Researcher: The target is a putative nucleotidyltransferase with an HDIG domain, from Actinomycetes, possibly just one domain of it.

Its sequence: MSGALKAAQQEARQLVEPLGRRWQHLAAVGKKAEVLGVELGLDAERLGAACWLHDIGYAPELVETGMHAIDGARYLRRTGWDERIVSMVAHHSCAVLEAEERGLSAELAEFERPPAEYEDAVCFCDMTTGPVGADIAAPDRLDEIEFRYGPDHLVTRFIRRARPQILAAVSRVEGRRSGAARTA

The starting minibinder, 91 residues long: MKEFVTEEESKEILREFLEKNAPELLEAFEKYDDLILLILVEVAKKMTDEDLEKFIKWFDENYPDYLTDFSPLGNFYEYALAELEKRKKRR

A model of the two together, with the target as the first chain:
């Protein structure tokens, strides 16, 4: 659909800009994805749209299950968004493992996984962008999340399980970026 | 001087808001971790404009660099901001 990126930016603004600081994170992730999509020869419009929308499930209007990846994806599906964008939002940043820890695997299964290169790209953009939009190394981002929740919380269990997969995804994207830069 | 709020600190602060504004939700808040965010959305809806503004100001003054990701207190701050914006649009 022509203009999916612009529509995603407008929808993300409406839902997330009222949340204050989270808007800074979301906009930074979205902008990073626009650039990354071009660098890697991906569909930058859909990747950018998905990244601009990836955290809309934090909006109070959308809270249903309490897992923002699912709640955001459900909203996008029922309001007619492209299923490729929906799947990227639903499955951002190892959502399968988070759903397992929350007992929401059946709900996440409502959404197909995106192609691996898009899942990796979304994960890269999300996990290298701090909570207020600053660039951050993925290990430092994961350490901060674990510190915030302590050793016995489901989020910490999720992050510890997801850590090798997240770091591998980030490393694959970094490798692809380095290869692309050498051939440019 | 504390840049982060632990989960325990977050829940203790939030408990005080529940006791004042929605005591009927306190048992669910304590018992059902998976309902915390749904409960906090409802607490923000029950607060007066003045109490929402006081909380937002307090949060900004005490946690100017606070990272809100995955934190129930940070999510509640976001709900308070959104609730006030929604009320202003209705006027």
């Amino acid at each position: 659909m022509s203009g999916a990126l612009k529509a995603a930016q407008q929808e993300a603004r409406q839902l997330v800009e009222p949340l204050g600081r989270r808007w800074q994170h979301l906009a930074a992730v979205g902008k990073k994805a626009e650039v990354l999509g071009v660098e890697l020869g991906l569909d930058a419009e859909r990747l950018g749209a998905a990244c601009w929308l990836h955290d809309i499930g934090y909006a109070p209007e959308l809270v249903e299950t309490g897992m923002h990846a699912i709640d955001g994806a459900r909203y996008l599906r029922r309001t007619g968004w492209d299923e490729r964008i929906v799947s990227m939002v639903a499955h951002h940043s190892c959502a399968v493992l988070e759903a397992e820890e929350r007992g929401l695997s059946a709900e996440l299964a409502e959404f197909e996984r995106p192609p691996a290169e898009y899942e990796d790209a979304v994960c890269f953009c999300d996990m290298t962008t701090g909570p207020v939009g600053a660039d951050i190394a993925a290990p430092d981002r994961l350490d901060e999340i674990e510190f915030r929740y302590g050793p016995d919380h489901l989020v910490t269990r999720f992050i510890r399980r997801a850590r090798p997969q997240i770091l591998a995804a980030v490393s694959r994207v970094e490798g692809r970026r380095s290869g692309a830069a050498r051939t440019a | 001087m504390k840049e982060f709020v632990t989960e325990e600190e977050s829940k203790e602060i939030l408990r005080e808001f529940l006791e004042k504004n929605a005591p009927e939700l306190l048992e669910a808040f304590e018992k059902y971790d998976d309902l915390i965010l749904l409960i906090l959305v409802e607490v923000a809806k029950k607060m007066t404009d003045e109490d929402l503004e006081k909380f937002i100001k307090w949060f900004d003054e005490n946690y100017p660099d606070y990272l809100t990701d995955f934190s129930p207190l940070g999510n509640f701050y976001e709900y308070a901001l959104a609730e006030l914006e929604k009320r202003k649009k209705r006027r």

What is the site like?

Modeller: It is mostly helical. The target offers charged Arg21, Arg22, Arg141 and Arg148, and nonpolar surfaces at Pro60 and around Ile145, Tyr149 and Val155. All structures and binding outcomes here are computed predictions, with nothing measured experimentally. Each round starts from the parent sequence, the best design so far, which changes only when a variant beats it.

Researcher: Binder Leu81, in helix 5, grazes target Pro18, Leu19 and Gly20. What does Leu81→Phe do?

Modeller: It gives a predicted loss. The ring rests on target Leu19 and Gly20, but binder Phe70 loses target Ile145, which may outweigh that.

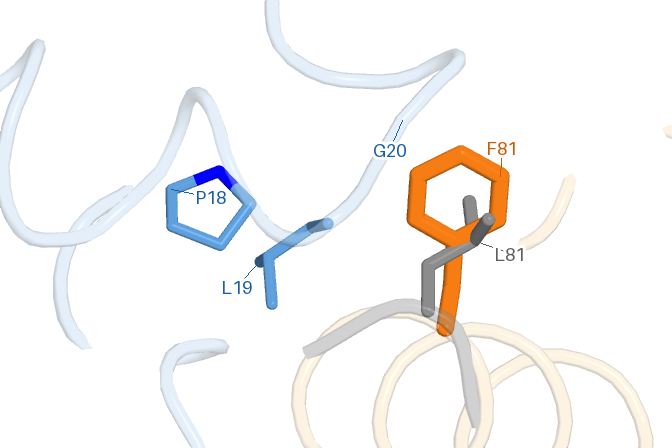
Leu81→Phe near target Pro18, Leu19 and Gly20, with the old side chain gray, the new orange and target residues blue. Only one of the repeated predictions is pictured each time, with dashes for its possible hydrogen bonds; the text counts only contacts that most of the models share.

Researcher: And Leu37→Thr with Phe70→Met? Leu37, in helix 3, meets target Gly66, while loop residue Phe70 covers target Ile145, Tyr149 and Val155.

Modeller: The pair comes out behind in the prediction. Thr37 hardly reaches the target, and Met70 lacks the Ile145 contact. Either loss of nonpolar packing could be responsible.

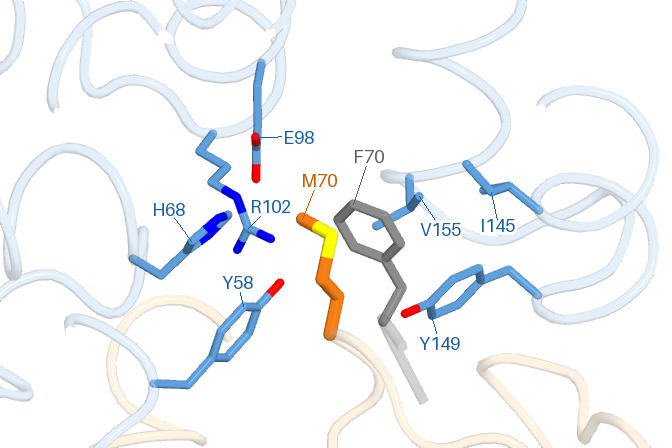
Phe70→Met with target Ile145, Tyr149 and Val155.

Researcher: What about Val5→Trp with Tyr79→Val? Val5, in a loop, skims target Arg148; Tyr79, in helix 5, leans on target Pro60.

Modeller: Predicted affinity decreases sharply. The binder cannot be placed reliably, so contacts offer no explanation.

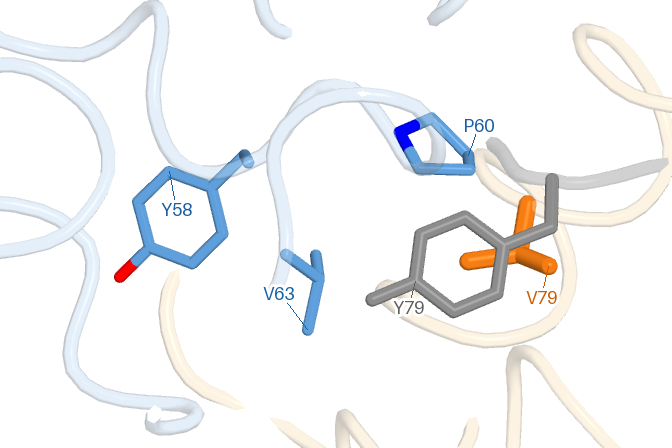
Tyr79→Val with target Tyr58, Pro60 and Val63.

Researcher: Tyr77, in helix 5, lightly brushes target Arg21. How does Tyr77→Gly fare?

Modeller: It is computed to be unfavorable. Gly77 makes no lasting contact, and glycine's flexibility may destabilize the helix.

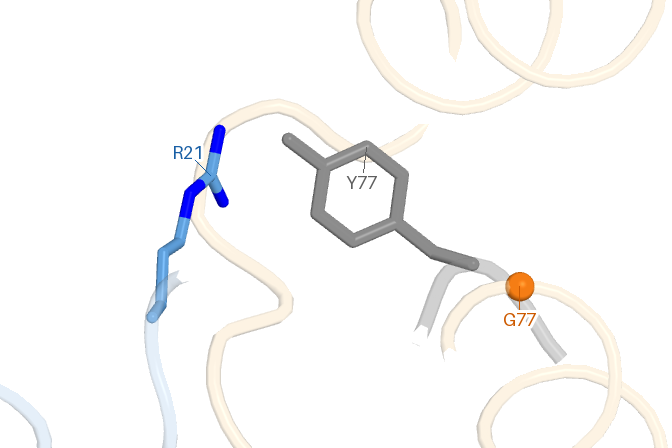
Tyr77→Gly beside target Arg21.

Researcher: Loop residue Leu67 lies against target Pro131 and Arg148. What happens with Leu67→Asp?

Modeller: Predicted affinity increases, and Asp67 enters the parent sequence. It keeps those contacts and adds a salt bridge to target Arg141, while binder Thr68 gains a hydrogen bond to target Arg22. A carboxylate probably suits this arginine-rich spot.

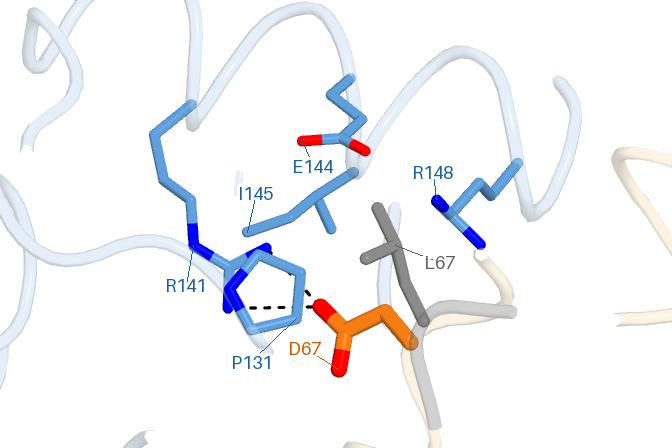
Leu67→Asp with target Pro131, Arg141 and Arg148.

Researcher: Loop residue Asp69 forms salt bridges with target Arg22 and Arg141, and Leu81 still grazes the site. What of Asp69→Pro with Leu81→Phe?

Modeller: That is a large predicted loss. Pro69 only brushes target Arg22, and Phe81 target Pro18. The missing salt bridges are a likely cause, though Leu81→Phe was also unfavorable alone.

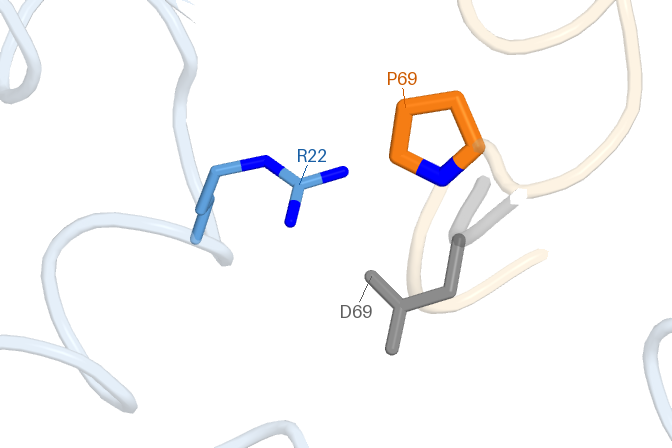
Asp69→Pro near target Arg22, with the old binder laid onto the new pose.

Researcher: Suppose Tyr79→Gln, at the contact with target Pro60, accompanies Leu81→Trp, near target Leu19 and Gly20?

Modeller: The variant is predicted to bind far more weakly. Gln79 keeps Pro60 and hydrogen-bonds to target Tyr58's backbone, and Trp81 settles onto Leu19 and Gly20. However, binder Thr68 and Asp69 lose hydrogen bonds. The contacts don't clearly explain so large a drop.

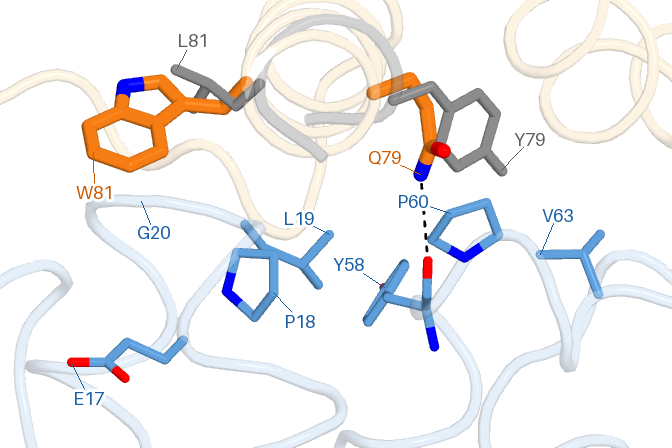
Leu81→Trp and Tyr79→Gln with target Leu19, Gly20, Tyr58 and Pro60.

Researcher: Glu7, in helix 1, touches target His153. Does Glu7→Val matter?

Modeller: Predicted affinity is essentially unchanged, so the parent sequence stays. Val7 contacts target Tyr149 and His153 and makes a backbone hydrogen bond with target Arg148. Hydrogen bonds lost at binder Thr68 and Asp69 may offset this.

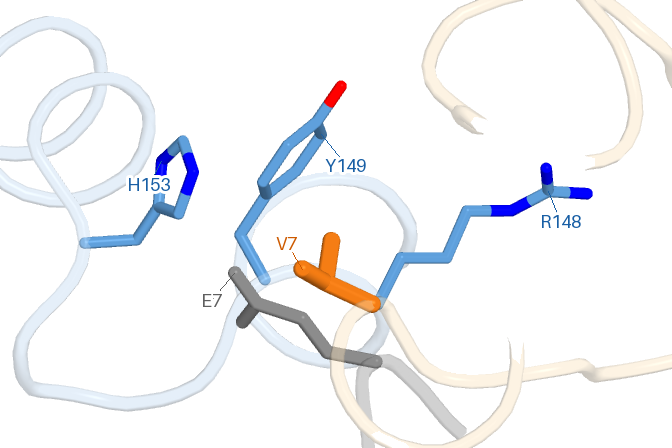
Glu7→Val near target Arg148, Tyr149 and His153, with the old binder laid onto the new pose.

Researcher: And Glu7→His at that same contact, plus Val43→Leu in helix 3, where Val43 has no stable target partner?

Modeller: Together they come out ahead in the prediction, and both are kept. His7 makes much the same contacts as Val7, while Leu43 stays off the interface. Histidine may fit better, or leucine may improve the binder's own packing; this round cannot separate them.

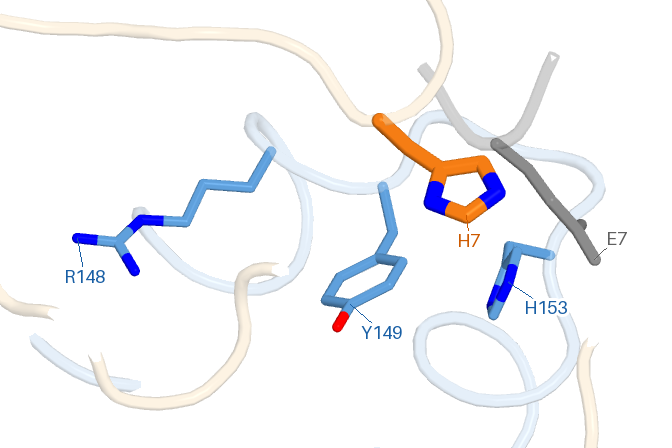
Glu7→His with target Arg148, Tyr149 and His153.

Researcher: What about Tyr66→Val with Pro72→Ala? Loop residue Tyr66 hydrogen-bonds to target Arg148 and, through backbone, Arg21. Pro72, in helix 5, meets target Tyr149.

Modeller: This design is predicted to bind more tightly and becomes the parent sequence. Val66 retains only the Arg21 bond, and Ala72 has no persistent contact. Contacts are lost, so they don't explain the gain, and neither substitution can be credited alone.

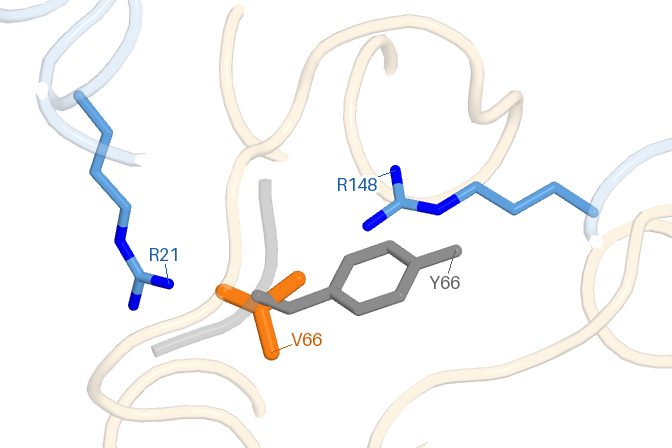
Tyr66→Val with target Arg21 and Arg148.

Researcher: Loop residue Tyr63 also has a backbone hydrogen bond to target Arg21. How does Tyr63→Arg do?

Modeller: It falls far behind in the prediction. Arg63 scarcely meets Arg21, and binder Asp60 loses its salt bridge to that residue. Repulsion between the arginines is a plausible cause.

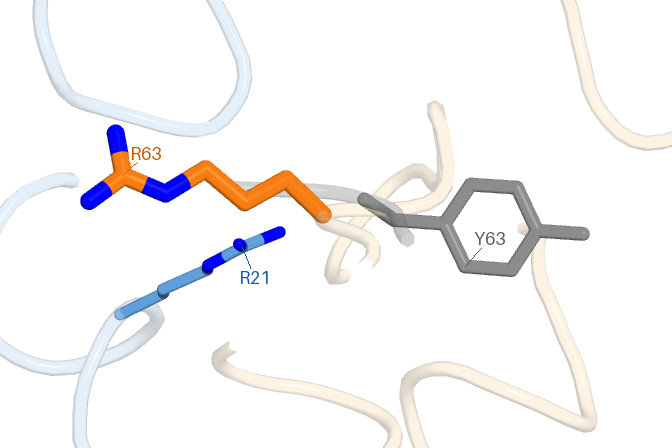
Tyr63→Arg beside target Arg21.

Researcher: Asp67 pairs with target Arg141, and Phe70 covers target Ile145, Tyr149 and Val155. What follows from Asp67→Gln with Phe70→Glu?

Modeller: A predicted loss. Gln67 keeps only target Pro131. Glu70 takes up the Arg141 salt bridge but leaves Val155, and binder Asp69 loses its bridge to target Arg22. Relocating the charge apparently fails to replace the original arrangement.

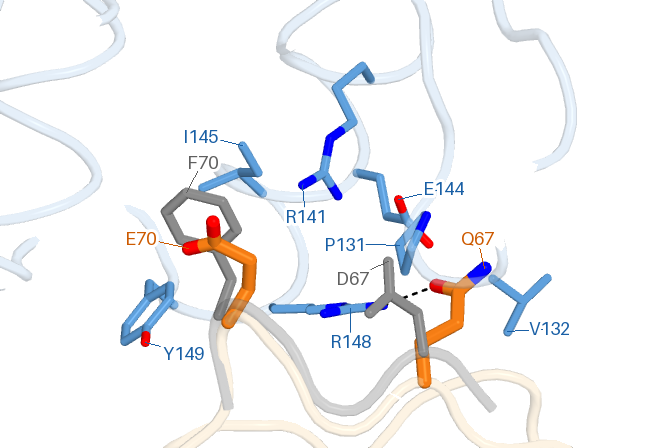
Phe70→Glu and Asp67→Gln with target Pro131, Arg141, Ile145 and Tyr149.

Researcher: And Phe70→Asp on that same patch, with Leu81→Thr at the light contact around target Pro18?

Modeller: The combination is computed to be strongly unfavorable. Asp70 pairs with target Arg141 but abandons the nonpolar patch, while Thr81 just grazes Pro18. Binder Asp67 and Asp69 lose their bridges to target Arg141 and Arg22, respectively, suggesting that crowded carboxylates compete.

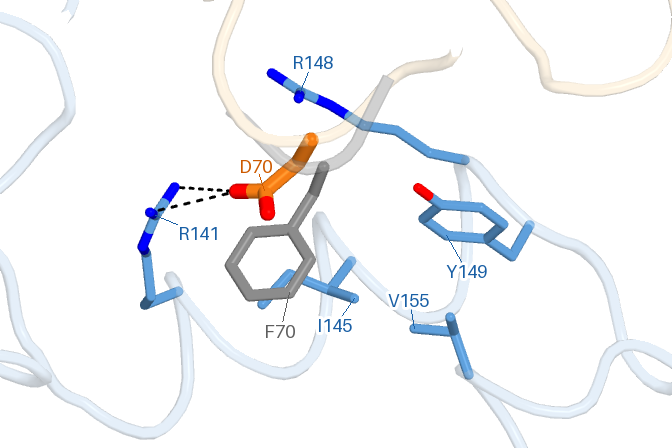
Phe70→Asp with target Arg141, Ile145, Tyr149 and Val155.

Researcher: What if Phe70→Tyr goes there, with Tyr79→Ile? Tyr79 now touches target Pro60 and hydrogen-bonds to target Tyr58's backbone.

Modeller: The prediction is about level, and neither is kept. Tyr70 lies against target Arg141, Ile145 and Tyr149; Ile79 holds Pro60 without the hydrogen bond. Both may preserve enough packing, or their effects may cancel.

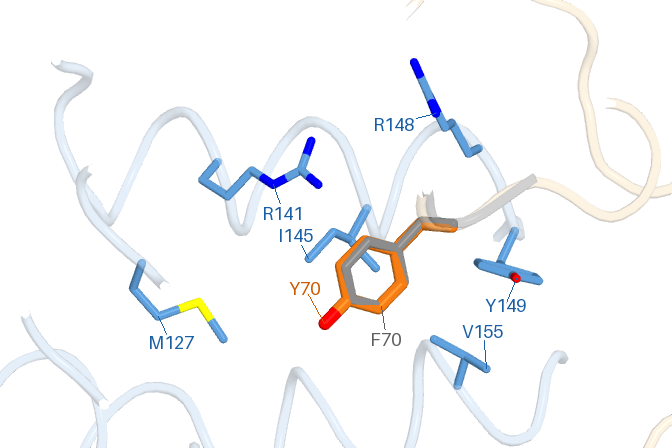
Phe70→Tyr with target Arg141, Ile145 and Tyr149.

Researcher: Loop residue Asp33 hydrogen-bonds to target His153. How does Asp33→Ala fare alongside the same Tyr79→Ile?

Modeller: Predicted affinity decreases greatly. Ala33 loses hold of the target, and Ile79 again touches only Pro60. That hints that Asp33 matters, although Tyr70 may have masked a cost of Ile79 in the previous round.

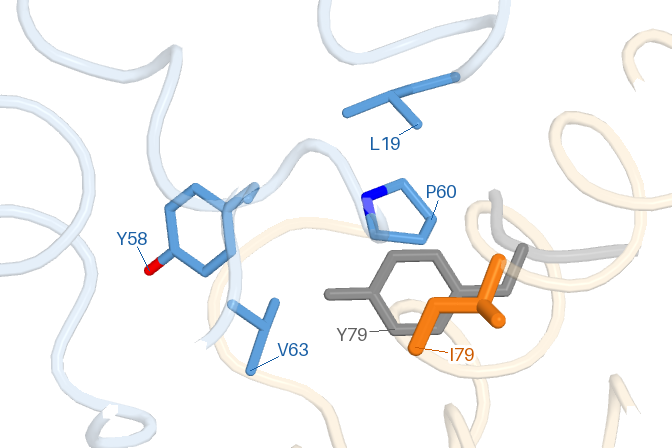
Tyr79→Ile with target Tyr58, Pro60 and Val63.

Researcher: Phe59, in helix 4, rests against target Arg21. What does Phe59→Leu give?

Modeller: It is predicted to bind more weakly. Leu59 has no consistent target contact, and binder His7 loses target His153. An aromatic face probably supports the arginine better than leucine can.

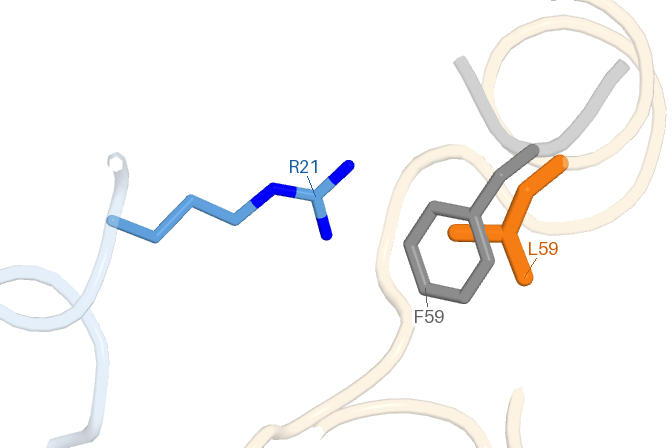
Phe59→Leu beside target Arg21.

Researcher: Which design is best overall?

Modeller: The one carrying Glu7→His, Val43→Leu, Tyr66→Val, Leu67→Asp and Pro72→Ala. It shows a large predicted gain over the start, with a confidently modelled interface.

Its sequence: MKEFVTHEESKEILREFLEKNAPELLEAFEKYDDLILLILVELAKKMTDEDLEKFIKWFDENYPDVDTDFSALGNFYEYALAELEKRKKRR

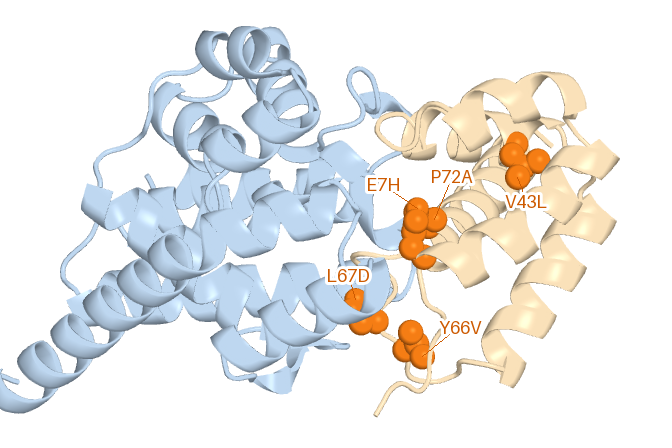
The whole final complex, target pale blue and binder pale orange, with side chains that differ from the start as orange spheres.

Researcher: So what does this target want from a binder?

Modeller: The predictions favor well-placed carboxylates facing its arginines: binder Asp67 at Arg141, Asp69 at Arg22 and Arg141, Asp60 at Arg21, and Glu78 at Arg22. Of these, only Asp67's benefit is isolated. They also favor aromatic binder residues 59 and 77 beside target Arg21, and an aromatic 70 over target Ile145 and Tyr149. Binder Tyr79 covers target Pro60, while His7 and Asp33 offer hydrogen bonds to target His153, though support for these comes from paired substitutions.

The predictions argue against positive charge at binder position 63, glycine at 77 and a bulky ring at 81. With the same caution about pairs, they disfavor proline at 69 and an acid at 70, where nonpolar packing appears worth more than another salt bridge.